The target is the bacterial addiction module toxin RelE: MGRIQVVMYREEDGSVPFLDWFDDLPEKAQDKCRVRLERLAALGHELRRPEADYLRDNIYELRVRLRNANYRMLYFFHGRAMAVLSHGVVKEHRVPPNEIDRAADRKRQFDRDPTRHTFAED

The starting binder is an antibody Fv: VH: EVQLVESGGGVVQPGGSLRLSCAASGFTIYLSSMHWVRQAPGKGLEWVSVIKRLTNETYYADSVKGRFSISRDDSKNSLYLQMNSLRTEDTALYYCAKAPQPKLNLDSEGNRDMDVWGQGTTVTVSS VL: QSVLTQPPSASGTPGQRVTISCSGSSSNVEDYYINWYQQLPGTAPKLLIYSDDKRPSGVPDRFSGSKSGTSASLAISGLQSEDEADYYCAALEGNIRLVFGGGTKLTVL

The predicted pose of the binder on its target:
Amino acid sequence: MGRIQVVMYREEDGSVPFLDWFDDLPEKAQDKCRVRLERLAALGHELRRPEADYLRDNIYELRVRLRNANYRMLYFFHGRAMAVLSHGVVKEHRVPPNEIDRAADRKRQFDRDPTRHTFAED
Amino acid sequence: EVQLVESGGGVVQPGGSLRLSCAASGFTIYLSSMHWVRQAPGKGLEWVSVIKRLTNETYYADSVKGRFSISRDDSKNSLYLQMNSLRTEDTALYYCAKAPQPKLNLDSEGNRDMDVWGQGTTVTVSS
Amino acid sequence: QSVLTQPPSASGTPGQRVTISCSGSSSNVEDYYINWYQQLPGTAPKLLIYSDDKRPSGVPDRFSGSKSGTSASLAISGLQSEDEADYYCAALEGNIRLVFGGGTKLTVL
Repeated sequence: MGRIQVVMYREEDGSVPFLDWFDDLPEKAQDKCRVRLERLAALGHELRRPEADYLRDNIYELRVRLRNANYRMLYFFHGRAMAVLSHGVVKEHRVPPNEIDRAADRKRQFDRDPTRHTFAED
Repeated sequence: EVQLVESGGGVVQPGGSLRLSCAASGFTIYLSSMHWVRQAPGKGLEWVSVIKRLTNETYYADSVKGRFSISRDDSKNSLYLQMNSLRTEDTALYYCAKAPQPKLNLDSEGNRDMDVWGQGTTVTVSS
Repeated sequence: QSVLTQPPSASGTPGQRVTISCSGSSSNVEDYYINWYQQLPGTAPKLLIYSDDKRPSGVPDRFSGSKSGTSASLAISGLQSEDEADYYCAALEGNIRLVFGGGTKLTVL
């Protein structure tokens, strides 16, 4: 498997939930997120524990820790060549079920109209 | 090239209002988080407000919360600061600033946008 | 109140090395990048150091930044009379607030 494209989910109103979360992180946590995102782009479906894990309903998590904070970036795949970042959370142990449900709903919306729900950096 | 030009400063009475503008060129203001920063005469830099990129989400310093309102007009590529209930301690040079924006891609030489400041516009609140 | 603490003044003679400290906490120094600004009299602040230790194009390499734990430093080697200015450290606090240190007035004797 070659590199995959990593994009972000865009809401109907144009907002980008992943960036809203990401922008508020400590800069050192952002740096760690970037390392994980590059690993996701390079390895795609082959990225495994401890960096990523499967949750349910075709939703995955990327794992980042800074000091006492645990960050999770929720994502899903679209076809063989794309991963879509839904949003992030700060966790103490498990990702709450409602956050997984939110990401799963975004996957369904994305799959129906990928162009409308894609945000990518230049 | 990237530029920010502030305008709308002037002299007002305590309790008065003033609207500052900041015209941006060389970048799309909607894609950047934008700040107002002020400096009272002979004093240091004080952050005033931010509007986050891609949203209308805003935050304010406690000293101005409830009195000042930051906004942007994407069609004019401009940032605004509406200042109401002005006080003498609001007297300052007001800068608009584009802070460095986080990027996701490490291969773009890290996470840097350029940090850009205008030259400022003076607000004087006196009787 | 969240604070970045700088000495209010510093001085040196031409050719000396001067350092300016910036002390804070994990919530504004250790976990965040520190920028340094130079403000010459009557001018807007100019970015001097970003990301703790990087120089923008056009800034002489005699300016350097460093950070250890909750303390950051700006160093100016080969001090020149033109370096007489106010210097500010800055960071994002609590993810969104741009926090400035109180500033250090550097006098070149």

The site is mostly helical. Target M8, F18, L19, F22 and L37 form a hydrophobic patch, accompanied by acidic D20, D23, D24 and E121 and basic K28, R34 and R67. Binder residues are marked VH or VL and numbered sequentially along each chain; unmarked residues belong to the target. All structures and outcomes here are computed predictions, evaluated at the interface rather than measured.

The first variant combines VH R53K and VH K103E. In the starting design, our initial baseline, VH R53 lies against L19 and forms a salt bridge with D23, while VH K103 hydrogen-bonds through its backbone to R34. Predicted affinity falls sharply. No reliable pose emerges, but lysine may replace arginine poorly at D23, and the new glutamate may be unwelcome near so many acids.

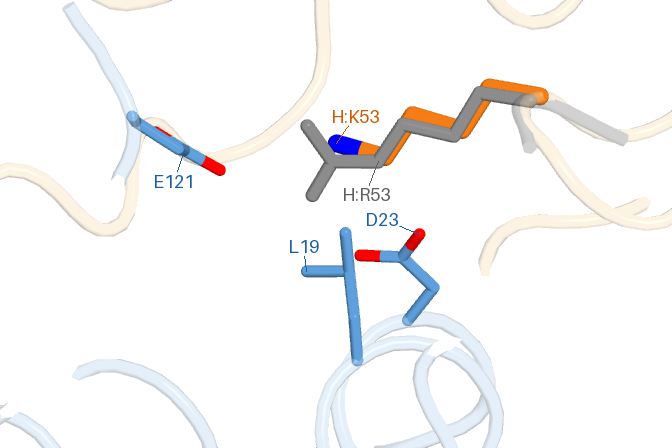
VH R53K is shown near L19, D23 and E121, with the old side chain gray, the new one orange and target residues blue. In every panel, a dashed line is a polar contact in that particular model; the description keeps to bonds found in a majority of the models.

Next come VH L54V, VH L104D and VL D31S. VH L54 touches V16 and F119, and VH L104 sits among M8, F18, F22, L37 and E121, with a backbone hydrogen bond to E121. VL D31 pairs with R67 and makes backbone hydrogen bonds with E27 and K28. This variant comes out far behind in the prediction and cannot be placed with confidence. Burying a carboxylate in the hydrophobic patch is a likely cost, though the mutations cannot be separated.

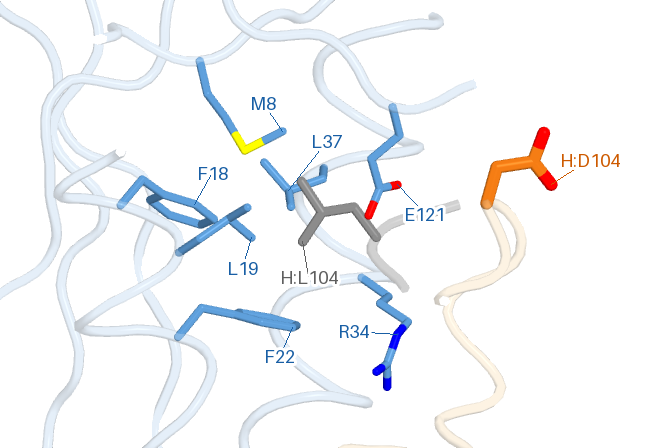
VH L104D is laid onto the baseline pose among M8, F18, F22 and L37.

VH L54F enlarges the leucine touching V16 and F119, while VL I96D replaces a residue that only grazes D24. Together they are expected to hurt. The phenylalanine keeps both contacts and adds S15 and L19, but the aspartate finds no steady partner. Elsewhere, VH K52 loses a salt bridge to D20 and VL E30 stops packing against R67, which may outweigh the gains.

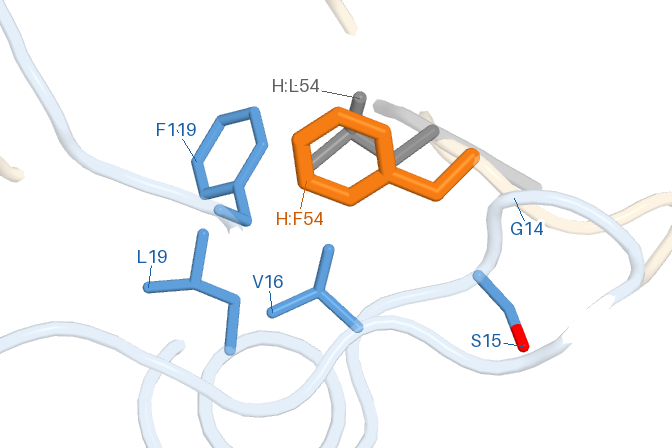
VH L54F appears beside S15, V16, L19 and F119.

Another variant carries VH T55L, at a threonine that brushes D20, and VH L104R, at the leucine in the hydrophobic patch. Predicted affinity drops steeply, and there is no trustworthy pose to inspect. Arginine could in principle pair with E121, but the patch probably tolerates positive charge as poorly as negative.

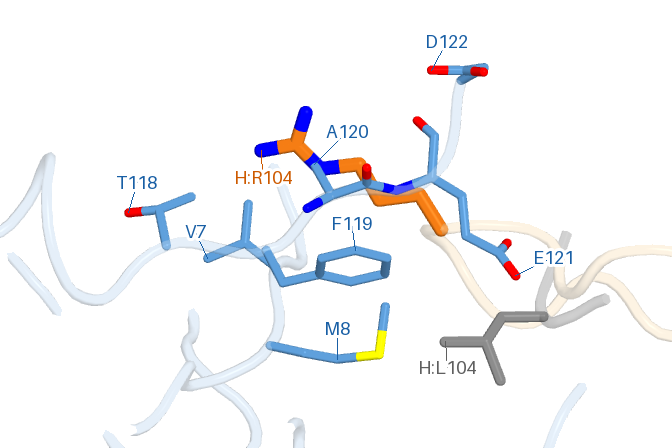
VH L104R is laid onto the baseline pose near M8, F119, E121 and D122.

VH K103R and VH L106P both lie in CDR-H3, where the lysine's backbone bonds to R34 and the leucine rests on R34 and V35. The pair comes out ahead in the prediction and becomes the baseline. Arginine preserves the backbone bond and adds packing against E121, while proline retains R34 but gives up V35. The added contact may help, or proline may stiffen the loop in a useful shape.

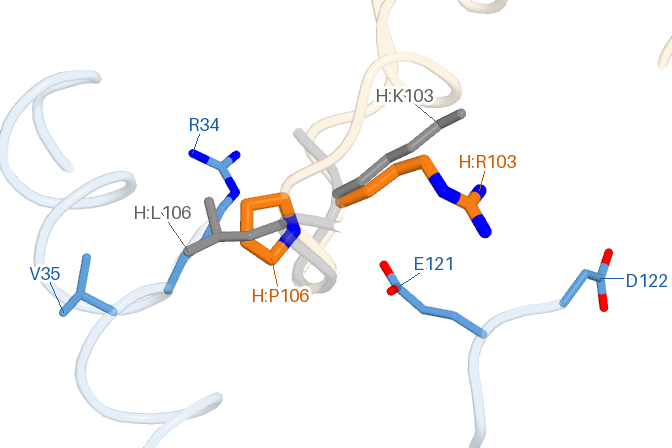
VH K103R and VH L106P are shown with R34, V35, E121 and D122.

On this background come VH P102T, VL S26V and VL D31S. The proline contacts F22 and the serine skims R67. The aspartate packs against L66 and R67, with a salt bridge to R67 and a backbone bond to K28. Predicted affinity falls. Threonine still reaches F22, but valine has no steady contact, and VL S31 only grazes its neighbours. Losing the R67 charge pair is a plausible cause.

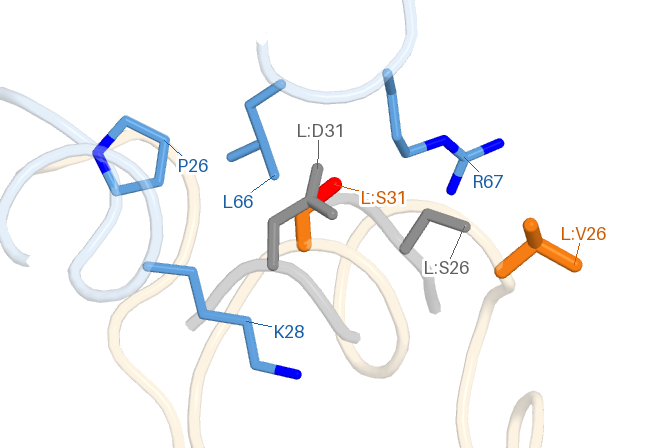
VL D31S and VL S26V are shown with P26, K28, L66 and R67.

VH K52R is paired with VH N105D. The lysine forms salt bridges with D20 and D24 and hydrogen-bonds to the D20 backbone; the asparagine hardly meets E121. The combination is expected to hurt. Arginine keeps only D24, and although VH D105 gains a backbone bond to E121 and some packing appears elsewhere, VL E30 loses its R67 salt bridge and VL D31 its bond to K28. Lysine's geometry may suit the two aspartates better.

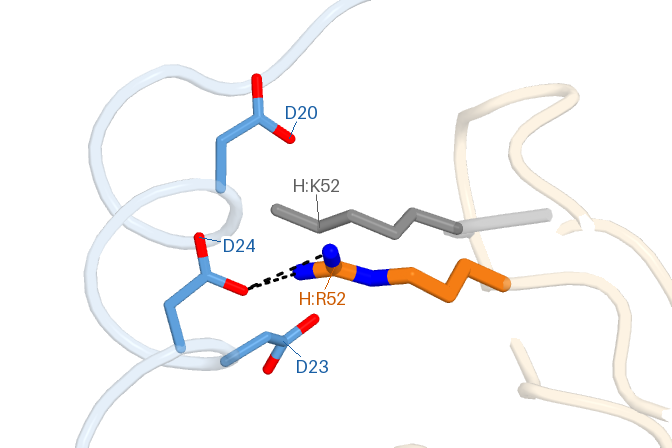
VH K52R appears with D20, D23 and D24.

VH L54G and VH L104G remove two side chains, one contacting V16 and F119, the other the hydrophobic patch. The prediction puts this variant far behind, without a dependable pose. Glycine presumably leaves nonpolar surface uncovered and loosens both loops.

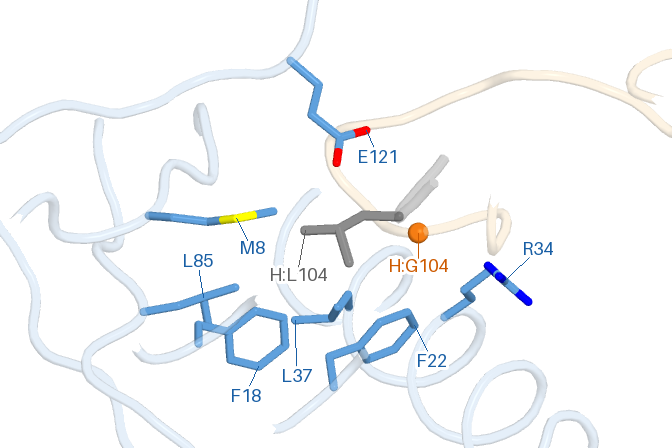
VH L104G is shown among M8, F18, F22, L37 and L85.

The next mutations are VH Y30T, VH R53D and VL D31E. The tyrosine lightly touches D13, G14 and S15, the arginine engages L19 and D23, and the aspartate contacts K28, L66 and R67. They are expected to hurt badly, and the pose becomes uncertain. The charge reversal is the chief suspect, since it would put an acid opposite D23.

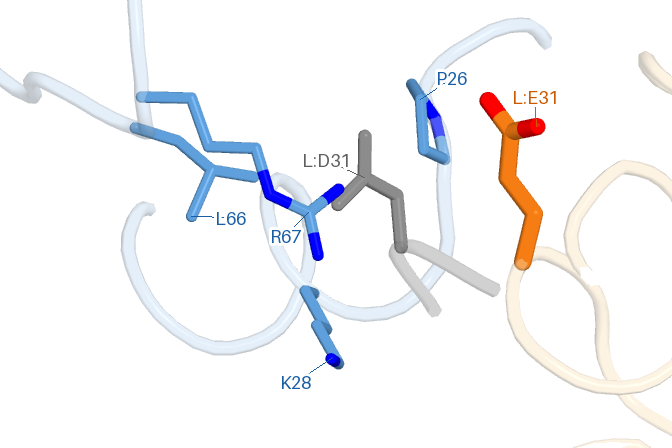
VL D31E appears beside P26, K28, L66 and R67.

VH K52F and VH N105T revisit the lysine that pairs with D20 and D24 and the asparagine at the edge of E121. Predicted affinity falls a long way. No convincing pose is found, but a phenyl ring cannot make either salt bridge, which probably explains much of the loss.

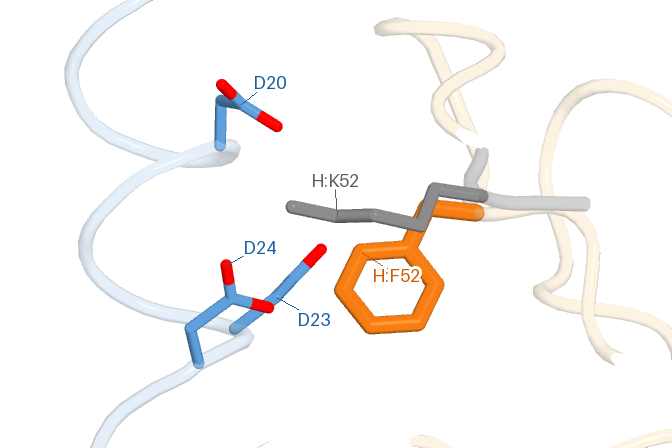
VH K52F is laid onto the baseline pose beside D20, D23 and D24.

VH S33H, VH P102F and VH R103I arrive together. The serine has no steady contact, the proline touches F22, and the arginine lies against E121 with its backbone bonded to R34. Predicted affinity rises, making this the new baseline.

The pose shifts. VH I103 now packs against M8, F18, L19 and F22 and bonds through its backbone to E121, while VH L104 reaches V6. VH F102 rests on E121 and D122, VH H33 on D23, and VH L31 on F119. VH L54 trades F119 for L19, and VH K52 lets go of D20. Sharing the patch between two adjacent aliphatic side chains is an attractive explanation, although no single mutation can take the credit.

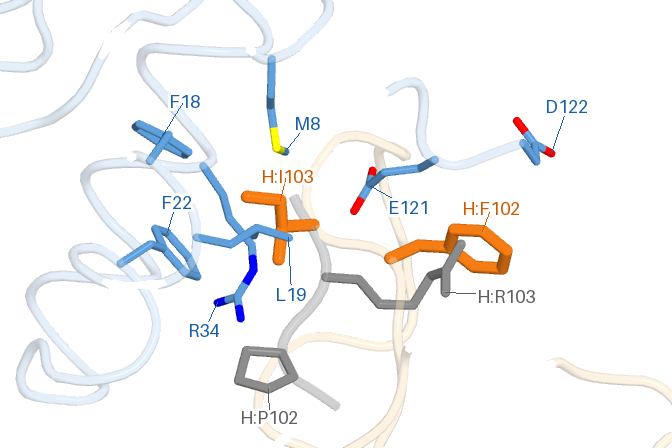
VH R103I and VH P102F are shown with M8, F18, L19, F22, E121 and D122.

From there, VH L31F and VL L92I change leucines that contact F119 and E27, respectively. The variant lands far behind in the prediction. Phenylalanine still meets F119, but isoleucine scarcely reaches E27, and hydrogen bonds from VH N111 to R34 and from VL E30 to K28 disappear. The altered shapes may displace neighbouring loops, though the contacts do not fully explain so large a drop.

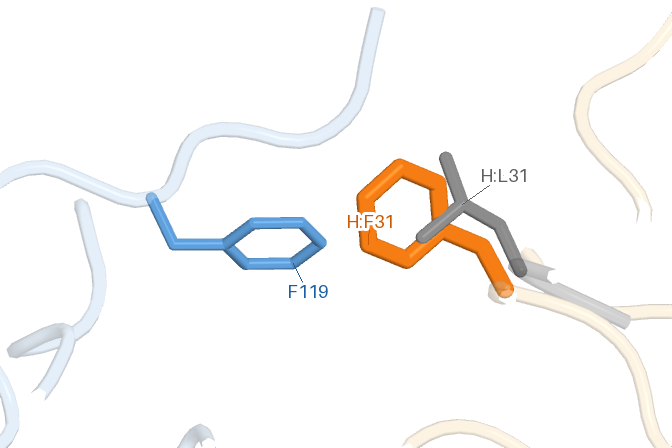
VH L31F is shown beside F119.

VH L31T, VH S108V and VL N95K follow. The leucine touches F119, the serine has no regular partner, and the asparagine hydrogen-bonds to the backbone of D23, D24 and L25. This set is expected to hurt. Threonine only brushes D122, and neither valine nor lysine holds a steady contact. VH K52 regains D20, but VH E57 comes close to that same acid and VH N111 loses its bond to R34. A compact amide seems to suit this stretch of target backbone better than a long charged side chain, and losing F119 may also matter.

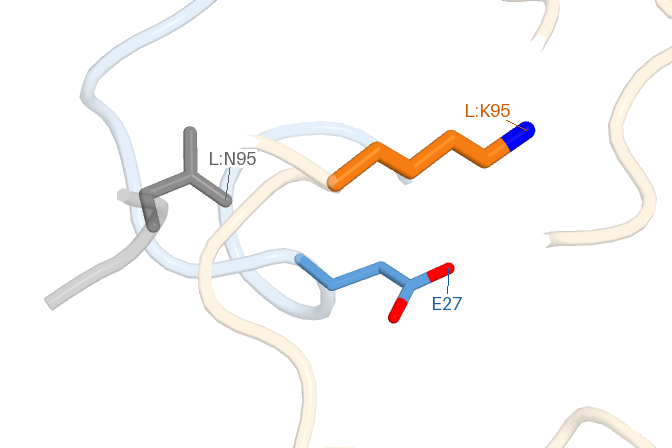
VL N95K is shown near E27, with the old binder laid onto the new pose.

VH L104I is combined with VH G110F. The leucine contacts V6, M8, L37 and E121, and the glycine just reaches R34. Predicted affinity declines. Isoleucine keeps the hydrophobic contacts and the backbone bond to E121 but no longer packs against that glutamate, while phenylalanine gains no stable contact. Isoleucine's branching may fit less well, or the loop may need glycine's flexibility.

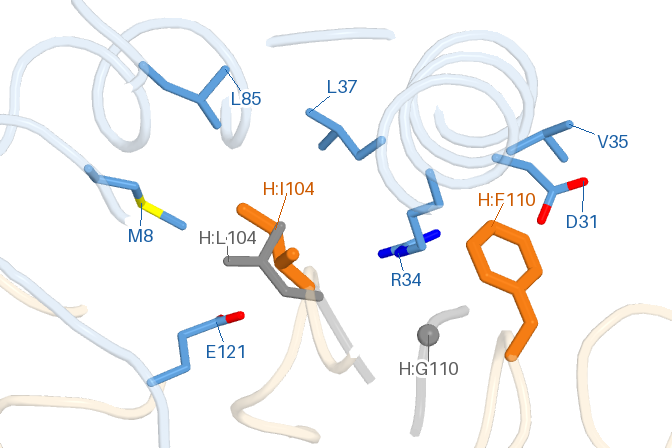
VH L104I and VH G110F are shown with M8, R34, L37 and E121.

VH H33S restores the original serine in place of the histidine on D23. With it, VH N111G removes a side chain that touches E27 and hydrogen-bonds to target D31 and R34. The pair comes out behind in the prediction. Serine makes no lasting contact and glycine merely skims R34. VH R53 gains a salt bridge to E121 and VH L54 recovers F119, but the arginine leaves L19 and VH I103 loses M8 and F18. One or both of the replaced side chains may therefore help seat CDR-H3 in the patch.

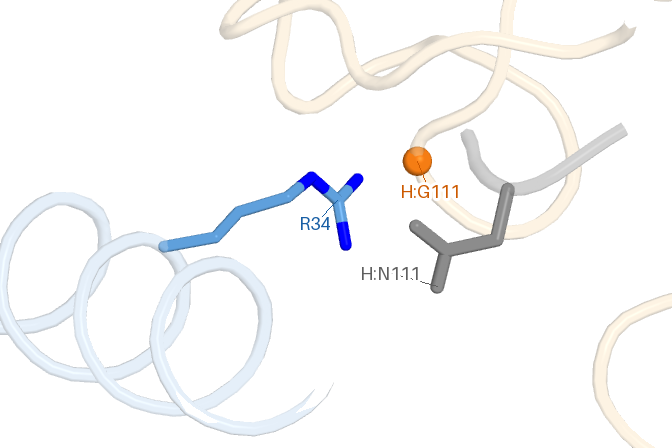
VH N111G is shown near R34, with the old binder laid onto the new pose.

The best design overall carries VH S33H, VH P102F, VH K103I and VH L106P relative to the start: VH: EVQLVESGGGVVQPGGSLRLSCAASGFTIYLSHMHWVRQAPGKGLEWVSVIKRLTNETYYADSVKGRFSISRDDSKNSLYLQMNSLRTEDTALYYCAKAPQFILNPDSEGNRDMDVWGQGTTVTVSS VL: QSVLTQPPSASGTPGQRVTISCSGSSSNVEDYYINWYQQLPGTAPKLLIYSDDKRPSGVPDRFSGSKSGTSASLAISGLQSEDEADYYCAALEGNIRLVFGGGTKLTVL

It comes out far ahead of the starting design in the prediction, and its interface is modelled with moderate confidence.

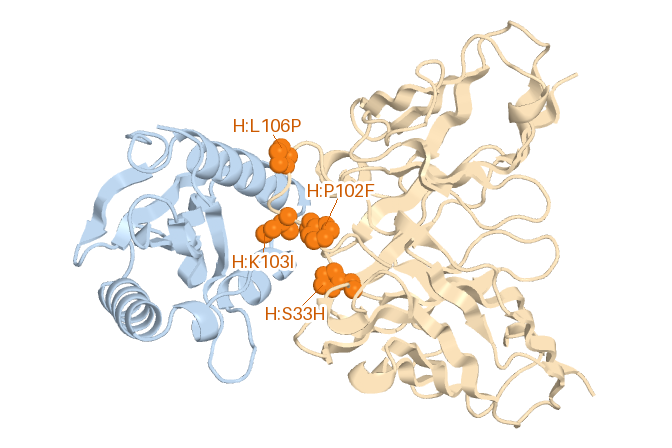
The whole final complex shows the target in pale blue, the binder in pale orange and the side chains that differ from the start as orange spheres.

Against this target, the predictions favor a hydrophobic CDR-H3 centre with well-matched polar contacts around it. VH I103 and VH L104 cover V6, M8, F18, L19, F22 and L37, and both bond through their backbones to E121. Beside them, aromatic VH F102 lies against E121 and D122, while leucines at VH 31 and VH 54 cover F119, V16 and L19. The acidic helix is best matched by basic VH K52 and VH R53, with VH H33 against D23, whereas R67 is matched by acidic VL D31. Asparagines at VL 95 and VH 111 supply hydrogen bonds, and VL Y33 and VL L92 pack against E27.

Because the mutations come in groups, the cautions remain inferences. The predictions argue against charge or glycine at VH 104, removing positive charge at VH 52 or VH 53, and replacing those hydrogen-bonding asparagines. Even conservative swaps, such as VH K52R, VH L104I and VL L92I, occur in variants with lower predicted affinity, so side-chain shape probably needs preserving along with chemistry.